# A nanobody against a DUF5405 protein from Buttiauxella

A surface that mixes exposed hydrocarbon with hydrogen-bonding and charged groups makes competing demands on a binder, which must cover the nonpolar parts while replacing the water it strips from the polar ones. The strands and loops at this site, on a DUF5405 domain-containing protein from Buttiauxella, pose that problem for a 112-residue nanobody. All structures and binding outcomes described here come from computation, not measurement.

Target sequence, possibly one domain of the protein: MSNRRIIVKNWYAVSKLNGSFVLADVKHDKDTGAVSYPTVAIYSSELKLISDLINLMVKRAIFLKRVNNANELLKEINHCGELCQTAMNKINNIEG

Starting nanobody: EVQLVESGGGLVQAGGSLRLSCVASGIDISDLMLAWYRQPPGNERDWVATIIDDDTYYADSVKGRFTVSRDNAKNTLYLQMNSLEPEDTATYYCWDLNEDIWGQGTLVTVSS

Structure prediction before any mutation:
């Protein structure tokens, strides 16, 4: 059975491969409609994946000006944490 | 259980219009990546359109004629197809890229 990718915030994908956690980008080709998932990093630890993924999502939200002050930042961090928990629950349910 | 159900297909004369619907259940379509694909008879599935957040993308063959949209209140993805041509004849599928789930398809036949 192939490993299922879990899409997070439409920007990143996470999956589990041979006991490791794979973090990938989500790239949509505007000309062909193809979606690709170039690997960003591989982790042996769920905790390290979650930590890096939250950081990446928050930095991107700030860069895209979706987060503009400290109050919005705190809300974004909490939201990203919830997204990561949901993604890990899905991965653990399909990986067993 | 997440399900996608397409509807709105049928027989239409060239130059006509149809609006396809894809109703989702078991999942909120807000903020998902959603797409339309079509499979012409005897051929592979071809990409038609994608909607990601508020951004839309179209295959060259349908640009200016087709419009993808979503209505979050109705949990429904739409494809408005105008100026239909016989080459648009296909089974049309909606696809939830986040969950990797496809609908059953709805047949569109465009007669000359």
């Amino acid at each position: 059975m192939s490993n299922r990718r879990i899409i997070v915030k439409n920007w990143y994908a996470v999956s589990k491969l041979n006991g490791s956690f794979v973090l990938a980008d989500v790239k949509h080709d505007k000309d062909t409609g193809a979606v690709s998932y170039p690997t960003v990093a591989i982790y042996s630890s769920e905790l390290k994946l979650i930590s890096d993924l939250i950081n990446l999502m928050v930095k991107r939200a700030i860069f895209l000006k979706r987060v503009n002050n400290a109050n919005e930042l705190l809300k974004e961090i909490n939201h990203c944490g919830e997204l990561c928990q949901t993604a890990m629950n899905k991965i653990n349910n399909i990986e067993g | 259980e997440v399900q996608l159900v397409e509807s709105g297909g049928g027989l239409v004369q060239a130059g006509g219009s149809l609006r396809l619907s894809c109703v989702a259940s078991g999942i909120d379509i807000s903020d998902l990546m959603l797409a339309w694909y079509r499979q012409p008879p005897g051929n592979e599935r071809d990409w038609v359109a994608t909607i990601i957040d508020d951004d839309t993308y179209y295959a060259d063959s349908v640009k200016g004629r087709f419009t993808v949209s979503r209505d979050n209140a109705k949990n429904t993805l739409y494809l408005q197809m105008n100026s239909l041509e016989p080459e648009d004849t296909a089974t049309y599928y909606c696809w939830d890229l986040n969950e990797d789930i496809w609908g059953q398809g709805t047949l569109v036949t465009v007669s000359s």

Numbering is sequential along each chain, with no antibody scheme applied. Each trial makes one mutation in the parent, the best design up to that point, and is judged against it. CDR1, CDR2 and CDR3 are the nanobody's binding loops.

## The His28 region and the charged residues

Trial 1, glutamine in place of Thr50 in CDR2, gives a large predicted loss. The threonine packs against the target's His28 and hydrogen-bonds to it, whereas the mutant cannot be placed reliably on the target. Glutamine can also form hydrogen bonds, but is probably too long for this spacing.

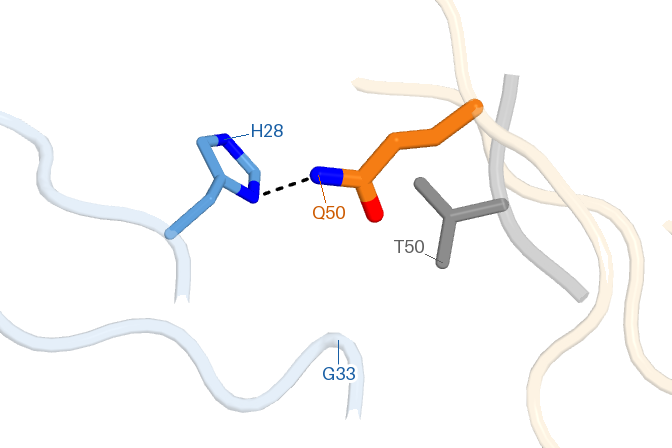
Glutamine in place of Thr50 near target His28 and Gly33, with the old side chain gray, the new one orange and target residues blue. Dashes in these pictures mark polar contacts in a single prediction; the text follows the consensus of the predictions, so the two can differ.

Trial 2 puts arginine in place of Glu99 in CDR3, and the predicted loss is large. The glutamate forms salt bridges with the target's Arg4 and Lys90. Reversing its charge presumably turns attraction into repulsion, and no dependable complex emerges.

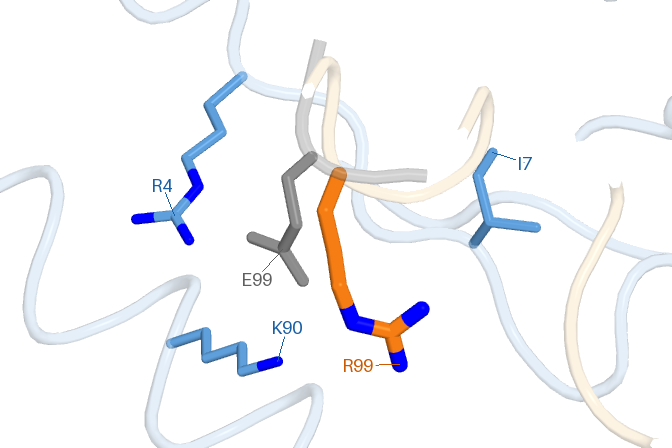
Arginine in place of Glu99, with target Arg4, Ile7 and Lys90.

In trial 3, glycine in place of Tyr57 in CDR2 brings a predicted loss. The tyrosine lies against the target's His28 and Lys30, while glycine makes no lasting contact. The hydrogen bond from binder Thr50 to His28 also disappears, suggesting that the ring steadies its surroundings.

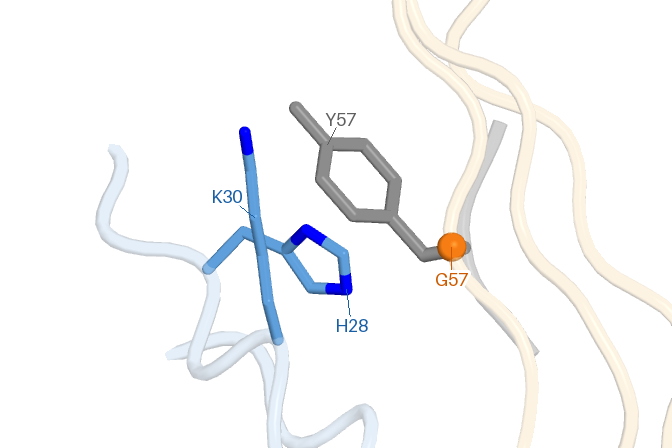
Glycine in place of Tyr57, with target His28 and Lys30.

Lysine in place of Asp53 in CDR2, trial 4, produces a large predicted loss. Aspartate hydrogen-bonds to the target's Asn10, but the mutant's binding position is uncertain. A long, positive hydrogen-bond donor seems a poor substitute for a short, negative acceptor.

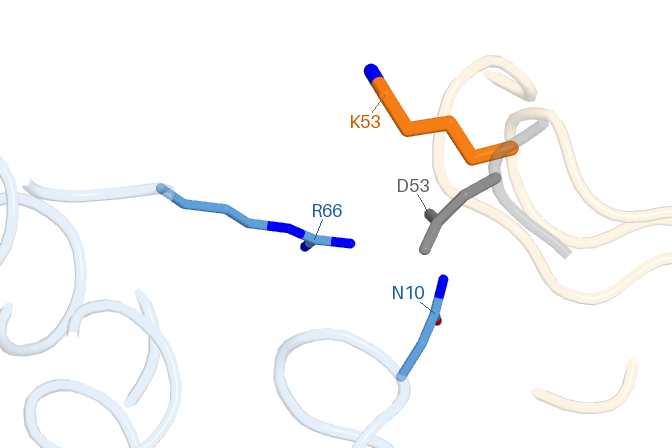
Lysine in place of Asp53, overlaid on the parent's pose, with target Asn10 and Arg66.

Trial 5 tests glutamate in place of Tyr57, with a large predicted loss. An acid could in principle pair with the target's Lys30, yet no convincing complex forms. Charge apparently cannot replace the ring's packing on His28 and Lys30.

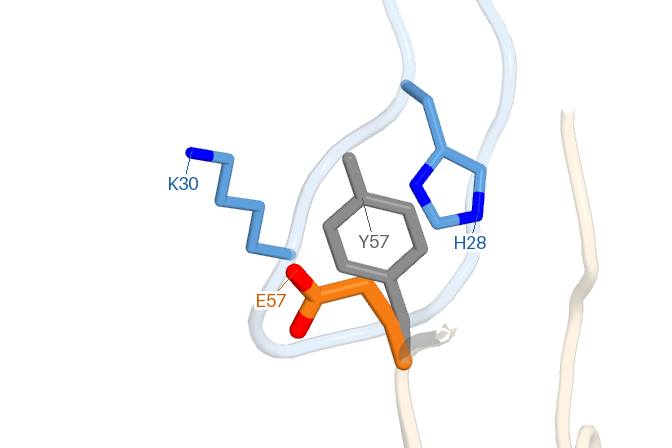
Glutamate in place of Tyr57, overlaid on the parent's pose, with target His28 and Lys30.

## Around the target's Asn10

Trial 6, arginine in place of Ile52 in CDR2, yields a predicted gain. Isoleucine packs on the target's His28, whereas arginine packs on Asn10 and Trp11 and hydrogen-bonds to the backbone of Asn10 and Val26. Its reach and its donor groups, well suited to backbone carbonyls, probably explain the gain.

Nearby contacts shift too. Binder Met33 and Trp47 now pack on target His28, and Met33 gains a backbone hydrogen bond with Asn10 while leaving Val26. Binder Leu97 loses touch with target Val35, and binder Glu99 gives up its salt bridge to Arg4. The Arg52 design becomes the parent.

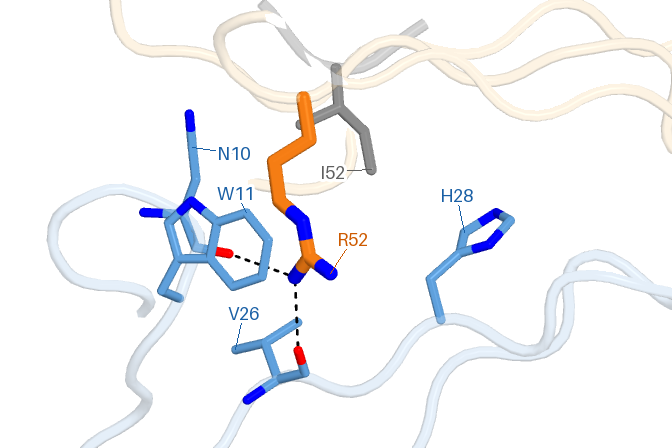
Arginine in place of Ile52, with target Asn10, Trp11, Val26 and His28.

With lysine in place of Asp54 in CDR2, trial 7 shows a predicted loss. The aspartate forms a salt bridge with the target's Arg66, while lysine finds no stable partner and may be repelled. Binder Asp53 also loses its hydrogen bond to target Asn10, and a new salt bridge from binder Asp31 to target Lys9 does not compensate.

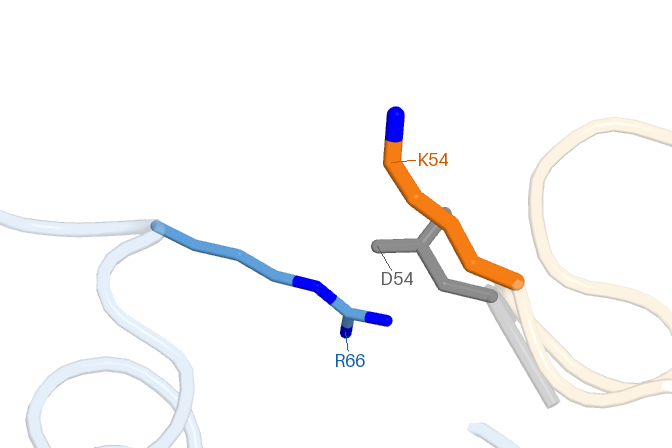
Lysine in place of Asp54, with target Arg66.

Trial 8 places aspartate in place of Leu32 in CDR1 and returns a predicted gain. Both residues only graze the target's Asn10, so their own contacts do not explain it. Binder Leu97 regains its packing on target Val35, which hints at an indirect effect on how the loops sit. Asp32 is carried forward with Arg52.

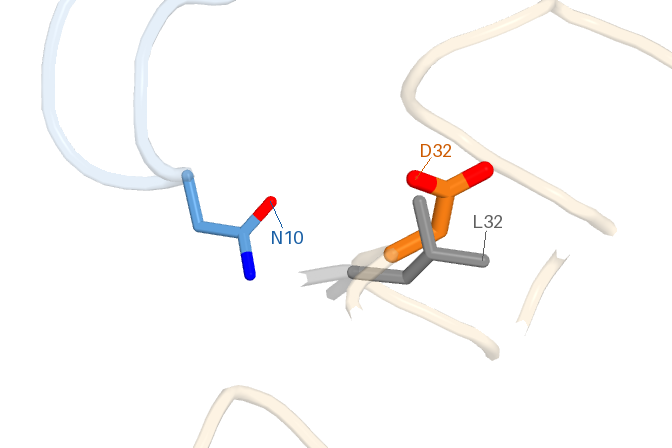
Aspartate in place of Leu32, with target Asn10.

Threonine in place of Asp53, in trial 9, causes a large predicted loss. In this parent the aspartate hydrogen-bonds to both Asn10 and Trp11 of the target, and the mutant has no well-defined binding position. Together with the lysine result, this suggests a need for the carboxylate itself.

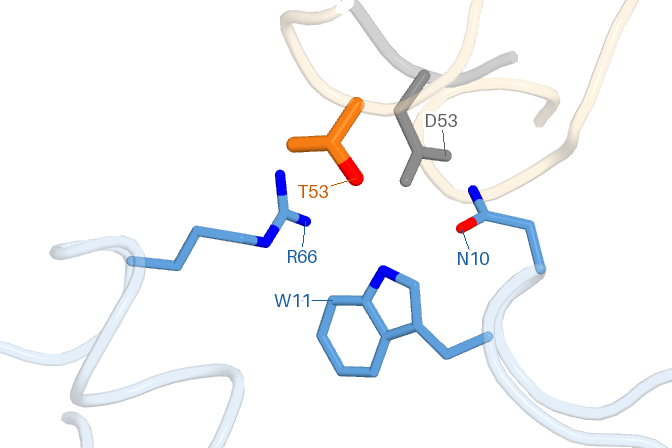
Threonine in place of Asp53, with target Asn10, Trp11 and Arg66.

Trial 10 has asparagine in place of Asp32, and the result is a predicted loss. Contact with target Asn10 stays marginal, and binder Asp31 even gains a hydrogen bond to target His79. The contacts offer no explanation, but the similar shapes of the two side chains point to a role for the negative charge.

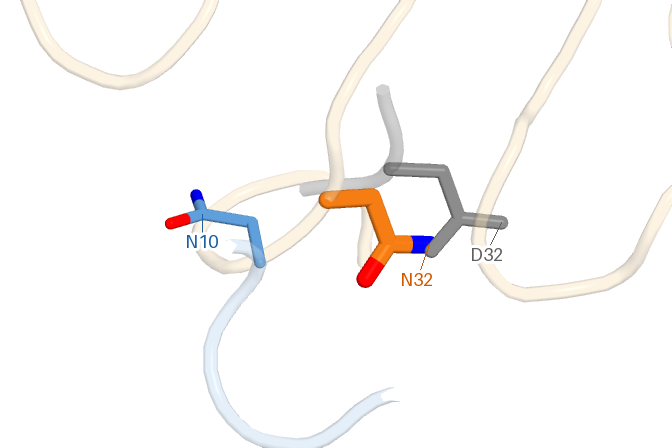
Asparagine in place of Asp32, with target Asn10.

## The nonpolar patch and its surroundings

In trial 11, phenylalanine in place of Leu97 in CDR3 leads to a large predicted loss. Leucine packs on the target's Val35, and the ring extends that contact to Ile7, Val26 and Tyr37. Touching more residues does not ensure a better fit, and the rigid ring may crowd the interface.

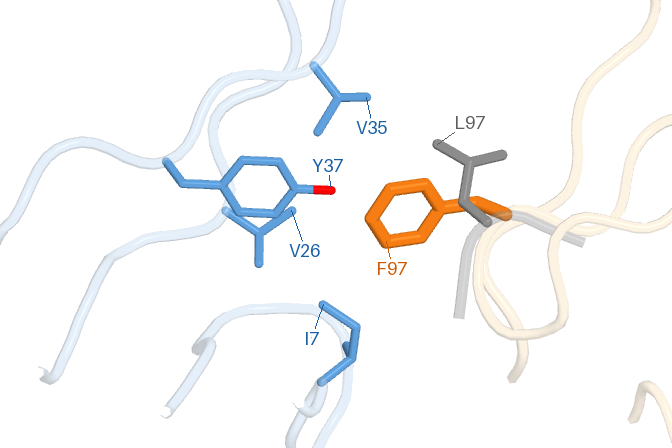
Phenylalanine in place of Leu97, with target Ile7, Val26, Val35 and Tyr37.

Asparagine in place of Asp54, trial 12, leaves predicted binding essentially unchanged. The salt bridge to the target's Arg66 disappears, and asparagine makes no persistent contact. The bridge thus appears dispensable, so the earlier loss with lysine more likely reflects that residue's charge or length. The parent keeps Asp54.

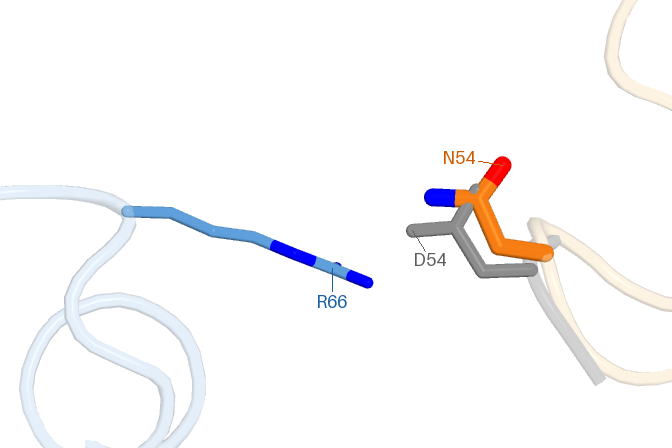
Asparagine in place of Asp54, with target Arg66.

Trial 13, arginine in place of Tyr57, incurs a large predicted loss. The ring's packing on target His28 and Lys30 gives way to a complex that cannot be modelled reliably. Both charges have now produced larger losses than glycine, suggesting that a charged group here carries a cost beyond removal of the ring.

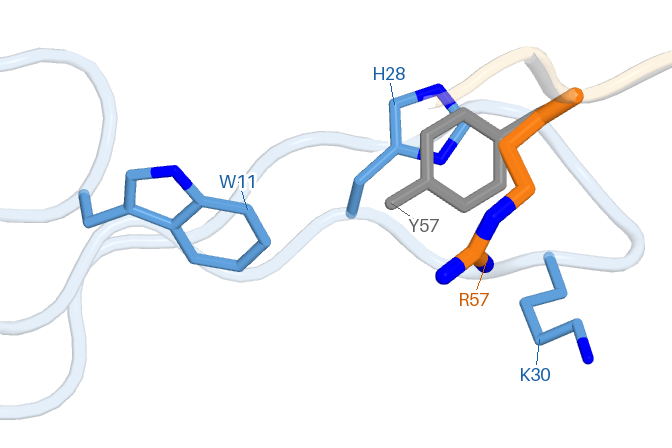
Arginine in place of Tyr57, overlaid on the parent's pose, with target Trp11, His28 and Lys30.

For tryptophan in place of Met33 in CDR1, trial 14, the predicted loss is large. Methionine packs on the target's His28, and tryptophan reaches Val26 and Val35 as well. As at position 97, wider contact is no benefit, perhaps because a bulky ring cannot adapt as a slender, flexible chain can.

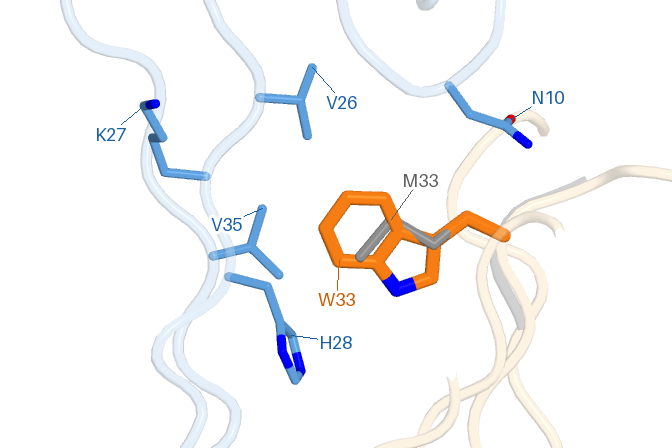
Tryptophan in place of Met33, with target Asn10, Val26, Lys27, His28 and Val35.

Trial 15 introduces glycine in place of Asp32, giving a predicted loss. The position still only brushes target Asn10, but binder Leu97 slips off target Val35. Aspartate has outperformed leucine, asparagine and glycine, consistent with an indirect benefit from its charge.

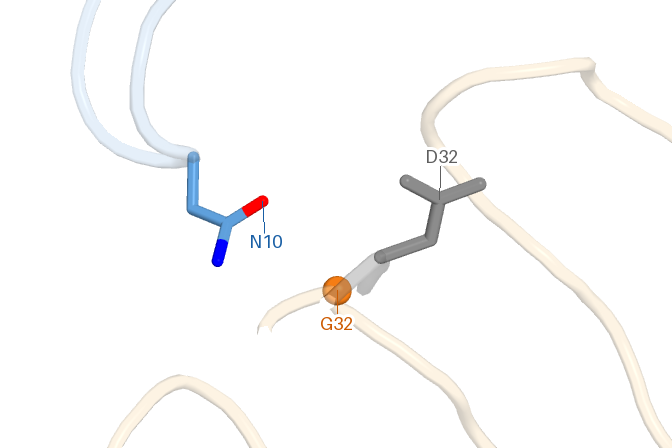
Glycine in place of Asp32, with target Asn10.

Alanine in place of Thr50, trial 16, results in a large predicted loss. Alanine lacks the hydroxyl that bonds to target His28 and offers less packing surface, and the mutant finds no reliable placement. Given the glutamine result, this position seems to need both threonine's polarity and its size.

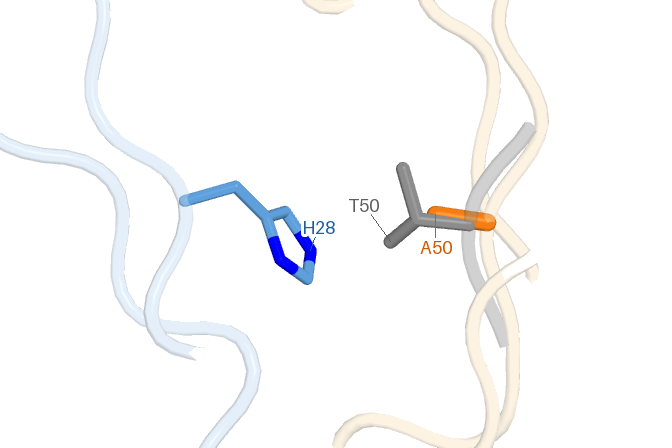
Alanine in place of Thr50, overlaid on the parent's pose, with target His28.

Trial 17 sets valine in place of Leu97, for a predicted gain. Valine keeps the packing on target Val35, and binder Trp95 now joins it there. The smaller side chain may let the surfaces settle closer together, which would also account for the loss with phenylalanine. Val97 is retained.

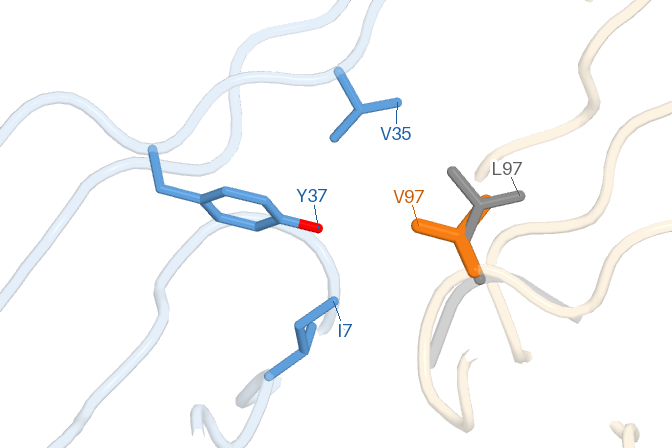
Valine in place of Leu97, with target Ile7, Val35 and Tyr37.

## The complete interface

The best design overall carries Asp32, Arg52 and Val97. It shows a large predicted gain over the starting nanobody, and its interface is modelled with confidence.

Final sequence: EVQLVESGGGLVQAGGSLRLSCVASGIDISDDMLAWYRQPPGNERDWVATIRDDDTYYADSVKGRFTVSRDNAKNTLYLQMNSLEPEDTATYYCWDVNEDIWGQGTLVTVSS

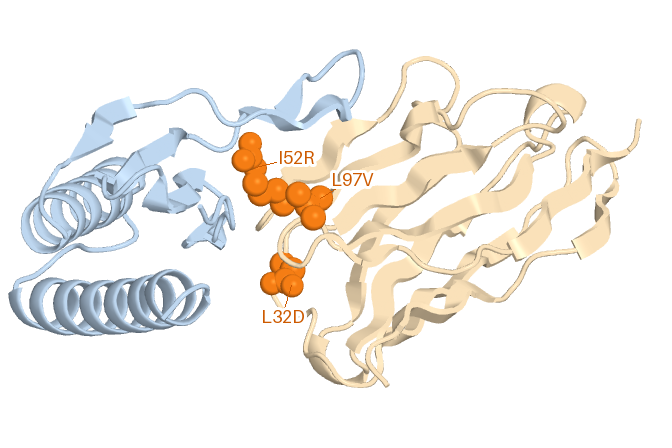
The whole final complex, with the target pale blue, the binder pale orange and the side chains that differ from the start as orange spheres.

The predictions favor a close fit around the target's Asn10, His28 and Val35. Near Asn10 they favor a long hydrogen-bond donor at binder position 52, reaching the target backbone, and a short acid at 53, bonding to Asn10 and Trp11. Binder Asp31 and Asn98 also hydrogen-bond to Asn10, though neither is varied here.

Against His28, the preferred binder residues are a small hydroxyl-bearing threonine at 50, an aromatic tyrosine at 57 and a flexible methionine at 33. Framework Trp47 also covers His28 and the adjoining loop, and binder Tyr37 bonds to the backbone of target Gly33. At target Val35, a compact aliphatic residue at binder position 97 is favored, alongside Trp95.

Away from these contacts, the predictions favor aspartate at binder position 32, for reasons that remain unclear, and accept either aspartate or asparagine at 54. They argue against positive charge at 53, 54 and 99, either charge at 57, lengthening or shortening Thr50, and bulky rings at 33 and 97, even when those rings touch more of the target.